Scientist: The target is a DUF1801 domain-containing protein from a Hyphomicrobiales bacterium.

Target sequence: MATGPHRWLKVAMANSDSFPLVFAELKQLFVPYVARLVVTGDNASEYALDAPASTPYPKGLFFGSVRLGKRYVSYHLMPVYLFPDLLDGITDPLRKRMQGKSCFNFTRLDAALVAELSELTDAGFVRYRQAEIV

Starting nanobody, numbered sequentially along the chain: QVQLVESGGGVVQAGGSLRLSCAASGSTDGIITMAWYRQAPGNVRRLVAAIFLITGSTNYEDSVRGRFTISRDNAENTVSLQMNSLKPEDTAIYYCNVERVPGGSGEIYESWGQGTQVTVSS

Modelled complex:
Amino acid sequence: MATGPHRWLKVAMANSDSFPLVFAELKQLFVPYVARLVVTGDNASEYALDAPASTPYPKGLFFGSVRLGKRYVSYHLMPVYLFPDLLDGITDPLRKRMQGKSCFNFTRLDAALVAELSELTDAGFVRYRQAEIV
Amino acid sequence: QVQLVESGGGVVQAGGSLRLSCAASGSTDGIITMAWYRQAPGNVRRLVAAIFLITGSTNYEDSVRGRFTISRDNAENTVSLQMNSLKPEDTAIYYCNVERVPGGSGEIYESWGQGTQVTVSS
């Protein structure tokens, strides 16, 4: 039997302990694209990918990253900055996770939001291909 | 670091025209947007016009649509603002703005010019 009202608060205050798991799961959303991108960061707190050199961007261009932060895990998806219409169809729960124009912040996993973010990532990659950035 | 140099500002009669130019130099890799903002005394800096370099798409503040045209030089990192049918309410300091996302970092770097005064007398 759970003890007292403070056990719920203690679990909530320890949500940052799950951030490495959140980071690992969000990192998996980039795995389908690794063969066509360049991994520029790969450590315990950052996984980052660029589009390779292309005619529009001879030195490449940032695609996305996952960054483990102190208050949240941040999923950065540059395609939605370049092509903001990609955001027209996202749900209000996912939109509420946004910070700025291209980052999504998480403190815990949510299967529906992760699935939606996976679809958005694919749409972003397709737009990079259509623009010949990848 | 990106350095932005504006030119073309000045004093002009209402109904007249001016052409502003902005040249970007230095670390110019990964530029995705070039834009003009303006700030009248006592007001916030507001977007006037932007051009997205990969698509060529343009966006204009409603009050300047049809009168102002943003364009870029085919060479490289130079953007211009043709301002026609100028009105006294267009009087402001005009600032060039660049956004870039070079590879590796994921950060959006924003750079501003020093501004150029446009004064439209009635």

Colleague: All structures and outcomes here come from computational prediction, and none is measured in an assay.

Scientist: Is this binder improved by G30E, in CDR1?

Colleague: It appears not; predicted binding worsens. Gly30 only grazes the target's Tyr57 and Leu61, and the glutamate mutant has no reliable bound structure to inspect. A second negative charge beside the binder's Asp29 may be unwelcome. The starting design remains our reference.

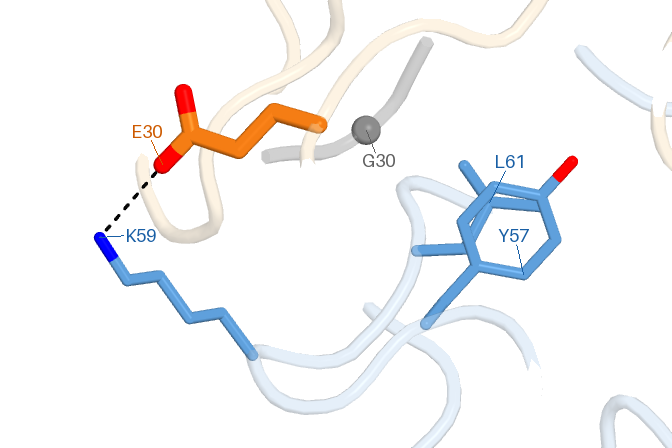
G30E near the target's Tyr57, Lys59 and Leu61, with the old side chain gray, the new one orange and target residues blue. Here and below, any dashes link polar atoms that lie close in one sampled model; the discussion ignores those that don't recur across predictions.

Scientist: Is T33K, also in CDR1, likely to gain or lose affinity?

Colleague: Likely to gain, by a large margin. Thr33 makes no consistent contact, and the longer lysine just reaches the target's Tyr81. So light a touch doesn't explain so large a change. This mutant becomes the reference.

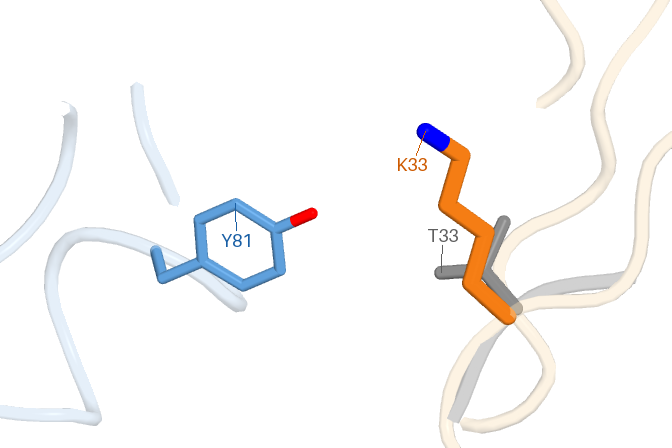
T33K beside the target's Tyr81.

Scientist: With I31L+F52I, would the binder hold the target more firmly?

Colleague: Yes, more firmly in the model, so both mutations carry forward. Residue 31 keeps its backbone hydrogen bond to the target's Tyr57. In CDR2, Phe52 brushes the target's Tyr81, whereas the smaller isoleucine brushes Leu82.

Nearby, the binder's Ile32 gains packing against target Tyr57, and Ile54 trades target Tyr57 and Phe83 for Pro56. Binder Ile108 leaves target Met78, and Lys33 now sits near a like charge, the target's Lys101. The loops may settle better overall, but neither mutation can be credited alone.

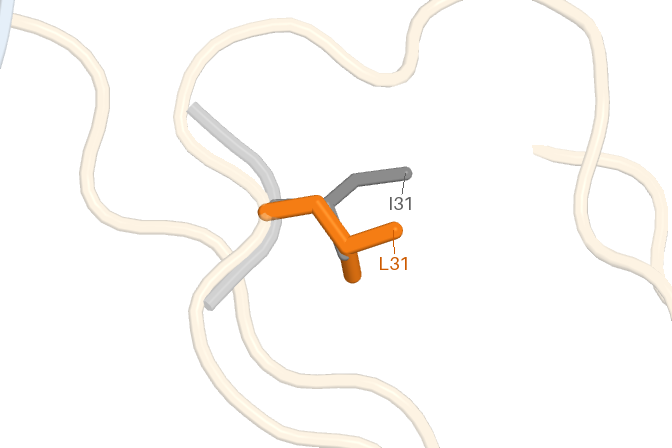
I31L, with no target residue close enough to be drawn.

Scientist: Would V101E, in CDR3, strengthen the grip?

Colleague: No, it is predicted to weaken it, and Val101 stays. Both side chains lie against the target's Phe62 and Met78, but a carboxylate there probably gives up water without finding a charged partner. The binder's Gly104 also loses its backbone hydrogen bond to target Asp50, and Ile32 comes off target Tyr57, although Ile108 regains Met78.

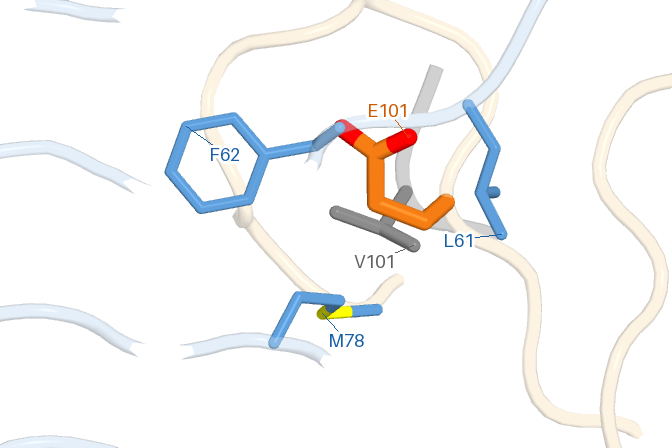
V101E with the target's Leu61, Phe62 and Met78.

Scientist: Explain what L31M+E99W does to binding.

Colleague: It severely impairs predicted binding, so the reference stands. Met31 preserves the backbone bond to target Tyr57. In CDR3, Glu99 hydrogen-bonds to the target's Tyr81, while tryptophan merely rests against it. The binder's Ile108 loses Tyr81 and Ile32 loses Tyr57, despite a new backbone bond from Ser105 to target Arg67. I suspect the bulky indole disrupts the arrangement around Tyr81, though this pair doesn't isolate it.

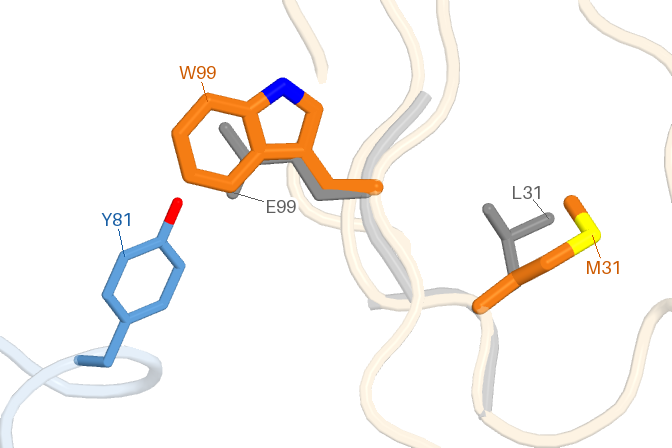
L31M+E99W with the target's Tyr81.

Scientist: Does I54R, in CDR2, improve the binder?

Colleague: It appears not; predicted binding becomes much worse, and we keep Ile54. Isoleucine lies against the target's Pro56. Arginine retains that, packs against Ala131 and Ile133, hydrogen-bonds to the Ala131 backbone and forms a salt bridge with Glu132. Those additions don't account for the loss. Perhaps fitting a long, charged side chain into a largely hydrophobic patch costs more than the new bonds repay.

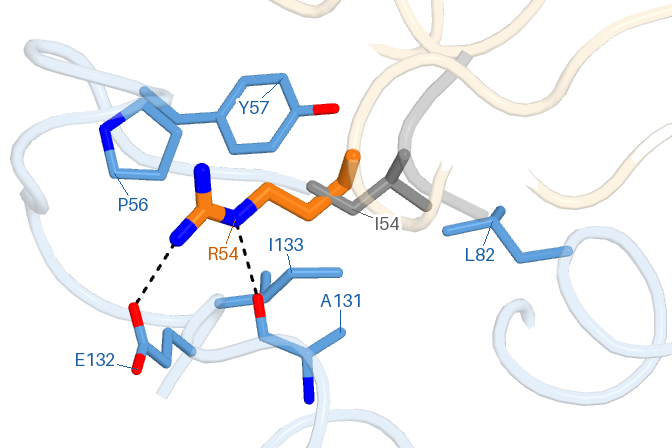
I54R among the target's Pro56, Tyr57, Leu82, Ala131, Glu132 and Ile133.

Scientist: Assess whether E99M+V101M+S105L is likely to gain or lose affinity.

Colleague: Likely to lose a great deal, so none of these CDR3 mutations is kept. In the reference, Glu99 bonds to the target's Tyr81, Val101 meets Phe62 and Met78, and Ser105 skims Phe62. The mutant cannot be placed with confidence. Methionine cannot reproduce the glutamate's hydrogen bond, which is one possible cause among three changes.

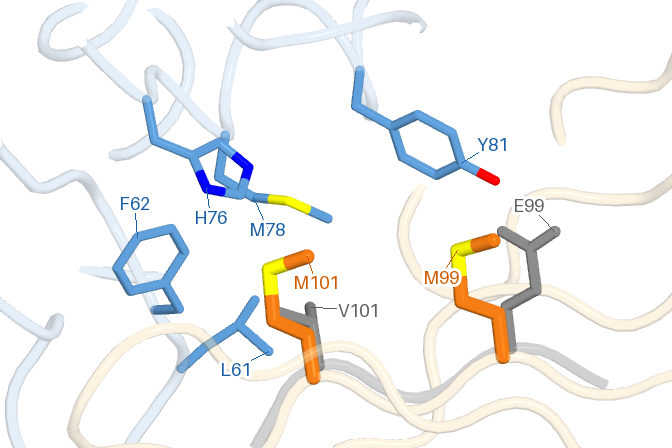
E99M and V101M near the target's Leu61, Phe62, His76, Met78 and Tyr81.

Scientist: Would the binder hold on more firmly with T55S, in CDR2?

Colleague: Yes, the prediction is a firmer hold, making this the new reference. Thr55 packs against the target's Phe83. Serine does too, and adds a hydrogen bond to the backbone of Leu82. Removing the methyl group may let the hydroxyl and its loop approach more closely. In keeping with that, binder Ile52 gains packing with target Pro84, Ile54 with Phe83, and Lys33 with Tyr81.

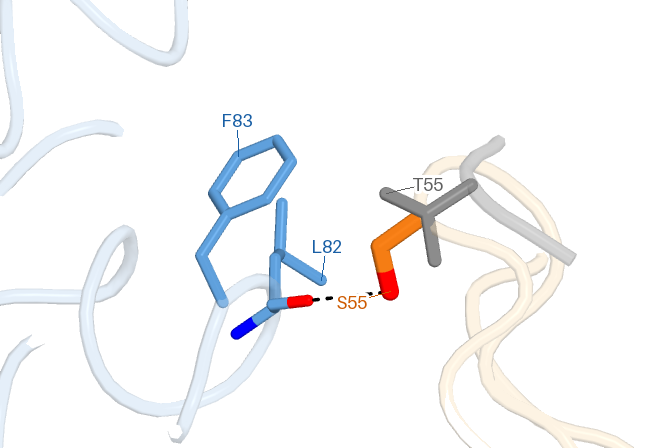
T55S beside the target's Leu82 and Phe83.

Scientist: Would L31M by itself strengthen the grip?

Colleague: No, predicted binding stays roughly where it is, and Leu31 remains. Either residue bonds to target Tyr57 through its backbone, which probably explains the tolerance. This also points to E99W as the harmful half of the earlier pair, although the reference has since gained Ser55.

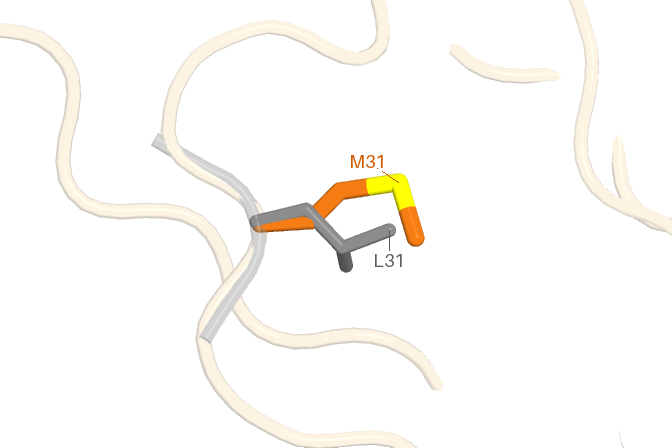
L31M, with no target residue near enough to be shown.

Scientist: What does K33I+I54T do to binding?

Colleague: It greatly impairs binding in the model, and both mutations are dropped. In the reference, Lys33 lies against the target's Tyr81, while Ile54 touches Pro56, Leu82, Phe83, Ala131 and Ile133. No dependable complex emerges for the mutant. Isoleucine removes the like charge near target Lys101 but lacks lysine's reach, and threonine brings a smaller, polar group to a hydrophobic patch. Either could be responsible.

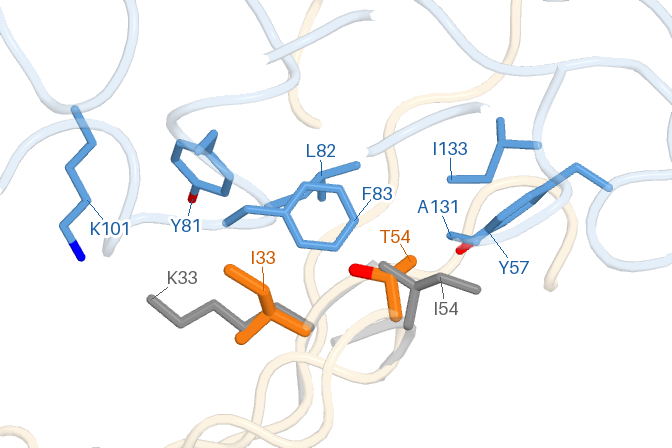
K33I+I54T with the target's Tyr57, Tyr81, Leu82, Phe83, Lys101, Ala131 and Ile133.

Scientist: Is the binder improved by I32P+S105A?

Colleague: It appears not; predicted binding falls sharply, leaving the reference unchanged. Ile32 nestles against the target's Tyr57, Tyr81 and Leu82, whereas Ser105 only grazes Phe62 and Arg67. The mutant's position on the target is uncertain. Proline is the likelier culprit, since it replaces a well-packed side chain and constrains the CDR1 backbone, but the two effects aren't separated.

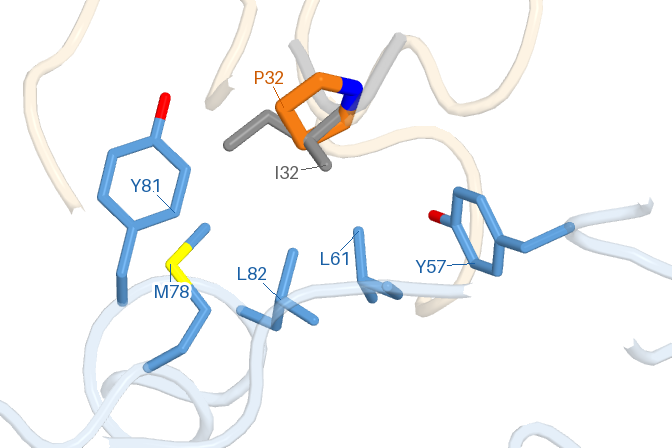
I32P near the target's Tyr57, Leu61, Met78, Tyr81 and Leu82.

Scientist: Should we expect G30R+S57Y+G103A to gain or lose affinity?

Colleague: It is expected to gain, and all three mutations enter the reference. Where Gly30 hardly touches the target, arginine packs along Lys59 and hydrogen-bonds to the backbones of Lys59 and Gly60. In CDR2, the binder's new Tyr57 rests on target Pro84, which serine only brushes; aromatic rings often pair well with proline. In CDR3, Ala103 grazes target Asp50 just as glycine does.

Binder Ile54 also picks up the target's Tyr57, while Val101 lets go of Phe62 and Met78. This mutant alone can't tell us which change matters.

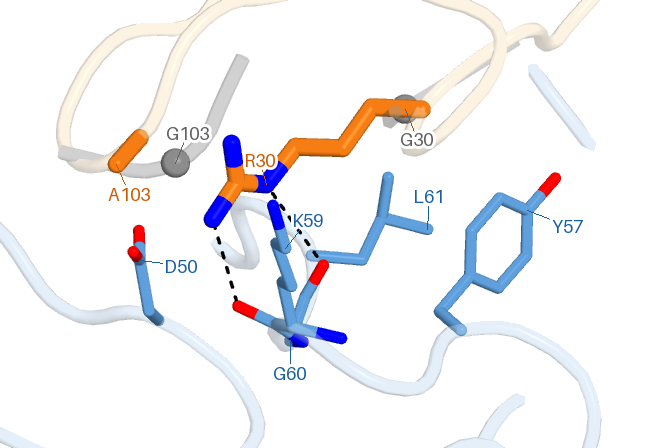
G30R and G103A with the target's Asp50, Tyr57, Lys59, Gly60 and Leu61.

Scientist: With S55T, would the binder now hold the target more firmly?

Colleague: No, less firmly by prediction, so Ser55 stays. Threonine still contacts the target's Phe83, but the hydrogen bond to the Leu82 backbone disappears. Binder Ile54 loses target Ala131, though Val101 recovers Met78. Serine is thus favored in two backgrounds, suggesting that the hydroxyl needs an unbranched side chain to sit well.

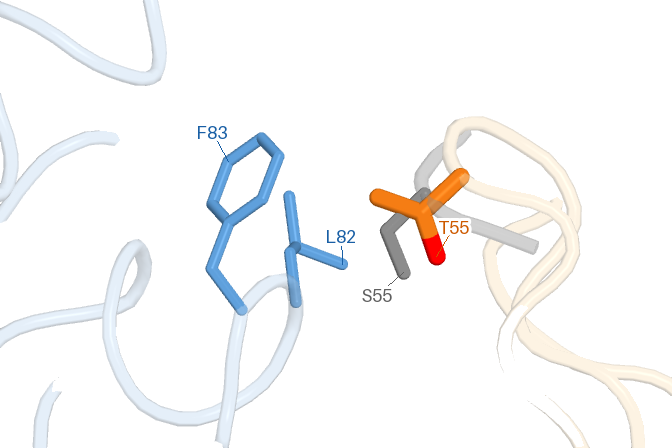
S55T beside the target's Leu82 and Phe83.

Scientist: Would R30G strengthen the grip?

Colleague: No, modelled binding is about the same, and the reference keeps Arg30. Glycine gives up the bonds to the target's Lys59 and Gly60, and binder Ile54 loses target Tyr57. In possible compensation, Ile32 packs against target Tyr57, Val101 against Phe62, and Ala103 against Lys59. Arginine's hydrogen bonds therefore look dispensable, and the triple mutant's gain more likely comes from S57Y, G103A or both.

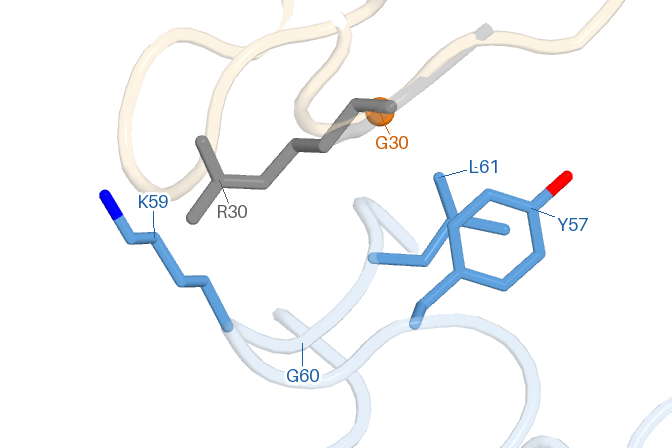
R30G near the target's Tyr57, Lys59, Gly60 and Leu61.

Scientist: Explain how S55R affects binding.

Colleague: It impairs predicted binding heavily, and is not kept. Like threonine, arginine touches the target's Phe83 but lacks serine's bond to the Leu82 backbone. Binder Ile54 loses target Tyr57, while Val101 regains Met78. The steeper drop than with threonine suggests that bulk or charge adds a further penalty.

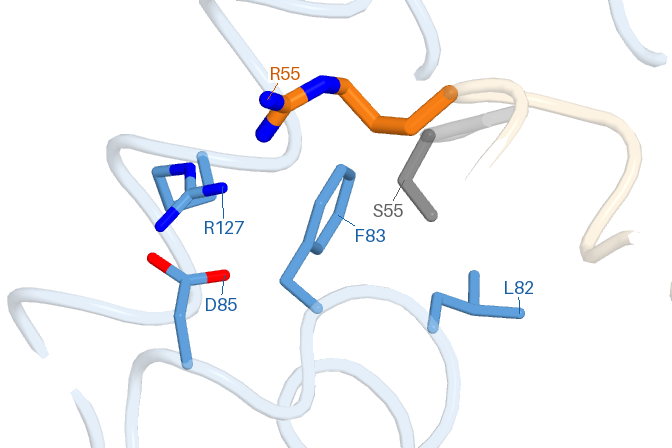
S55R with the target's Leu82, Phe83, Asp85 and Arg127.

Scientist: Is the binder improved by R30G+S55T?

Colleague: It appears not; computed binding worsens, so the reference holds. The bonds from residue 30 to target Lys59 and Gly60 vanish, as does the one from residue 55 to Leu82. Binder Ile32, Val101 and Ala103 gain the same contacts as with R30G alone, and Ile54 loses target Tyr57 and Ala131. Since R30G alone is neutral and S55T alone is harmful, threonine probably accounts for the decline.

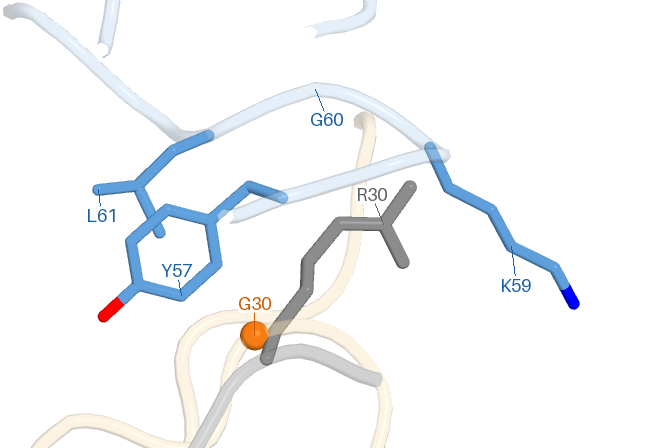
R30G near the target's Tyr57, Lys59, Gly60 and Leu61.

Scientist: Which design is best overall?

Colleague: The one carrying G30R+I31L+T33K+F52I+T55S+S57Y+G103A. Its interface is confidently modelled, and it is predicted to bind far better than the starting nanobody.

Final sequence: QVQLVESGGGVVQAGGSLRLSCAASGSTDRLIKMAWYRQAPGNVRRLVAAIILISGYTNYEDSVRGRFTISRDNAENTVSLQMNSLKPEDTAIYYCNVERVPAGSGEIYESWGQGTQVTVSS

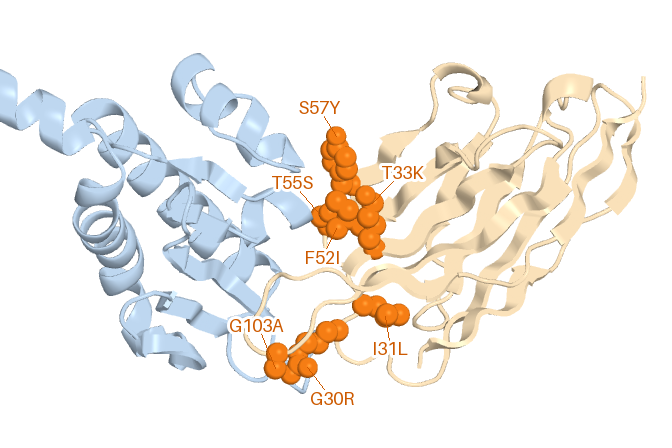
The whole final complex, with the target pale blue, the binder pale orange and side chains that differ from the start as orange spheres.

Scientist: What does this target want from a binder?

Colleague: The predictions favor close coverage of the target's Tyr81 through Pro84, with well-placed hydrogen bonds. Tyr81 is surrounded by the binder's Ile32, Lys33 and Ile108, and bonded by Glu99. Lysine at 33 is strongly favored over threonine, despite the nearby target Lys101.

In CDR2, they favor hydrophobic Ile54 against the target's Pro56, Leu82, Phe83, Ala131 and Ile133, and a small serine at 55 to reach the Leu82 backbone. The binder's Ile52 and Tyr57 cover Pro84, though both arrive alongside other mutations. Backbone bonds from binder residues 31 and 104 secure target Tyr57 and Asp50, and binder Asp29 forms a salt bridge with Lys59. Position 31 accepts leucine or methionine, and position 30 glycine or arginine.

The predictions disfavor glutamate at binder positions 30 and 101, arginine at 54 and 55, and threonine at 55. Replacing Ile32 or Glu99 also looks risky, on evidence from combined mutations only. Extra hydrogen bonds or salt bridges are no guarantee of better predicted binding when the side chain doesn't suit its surroundings.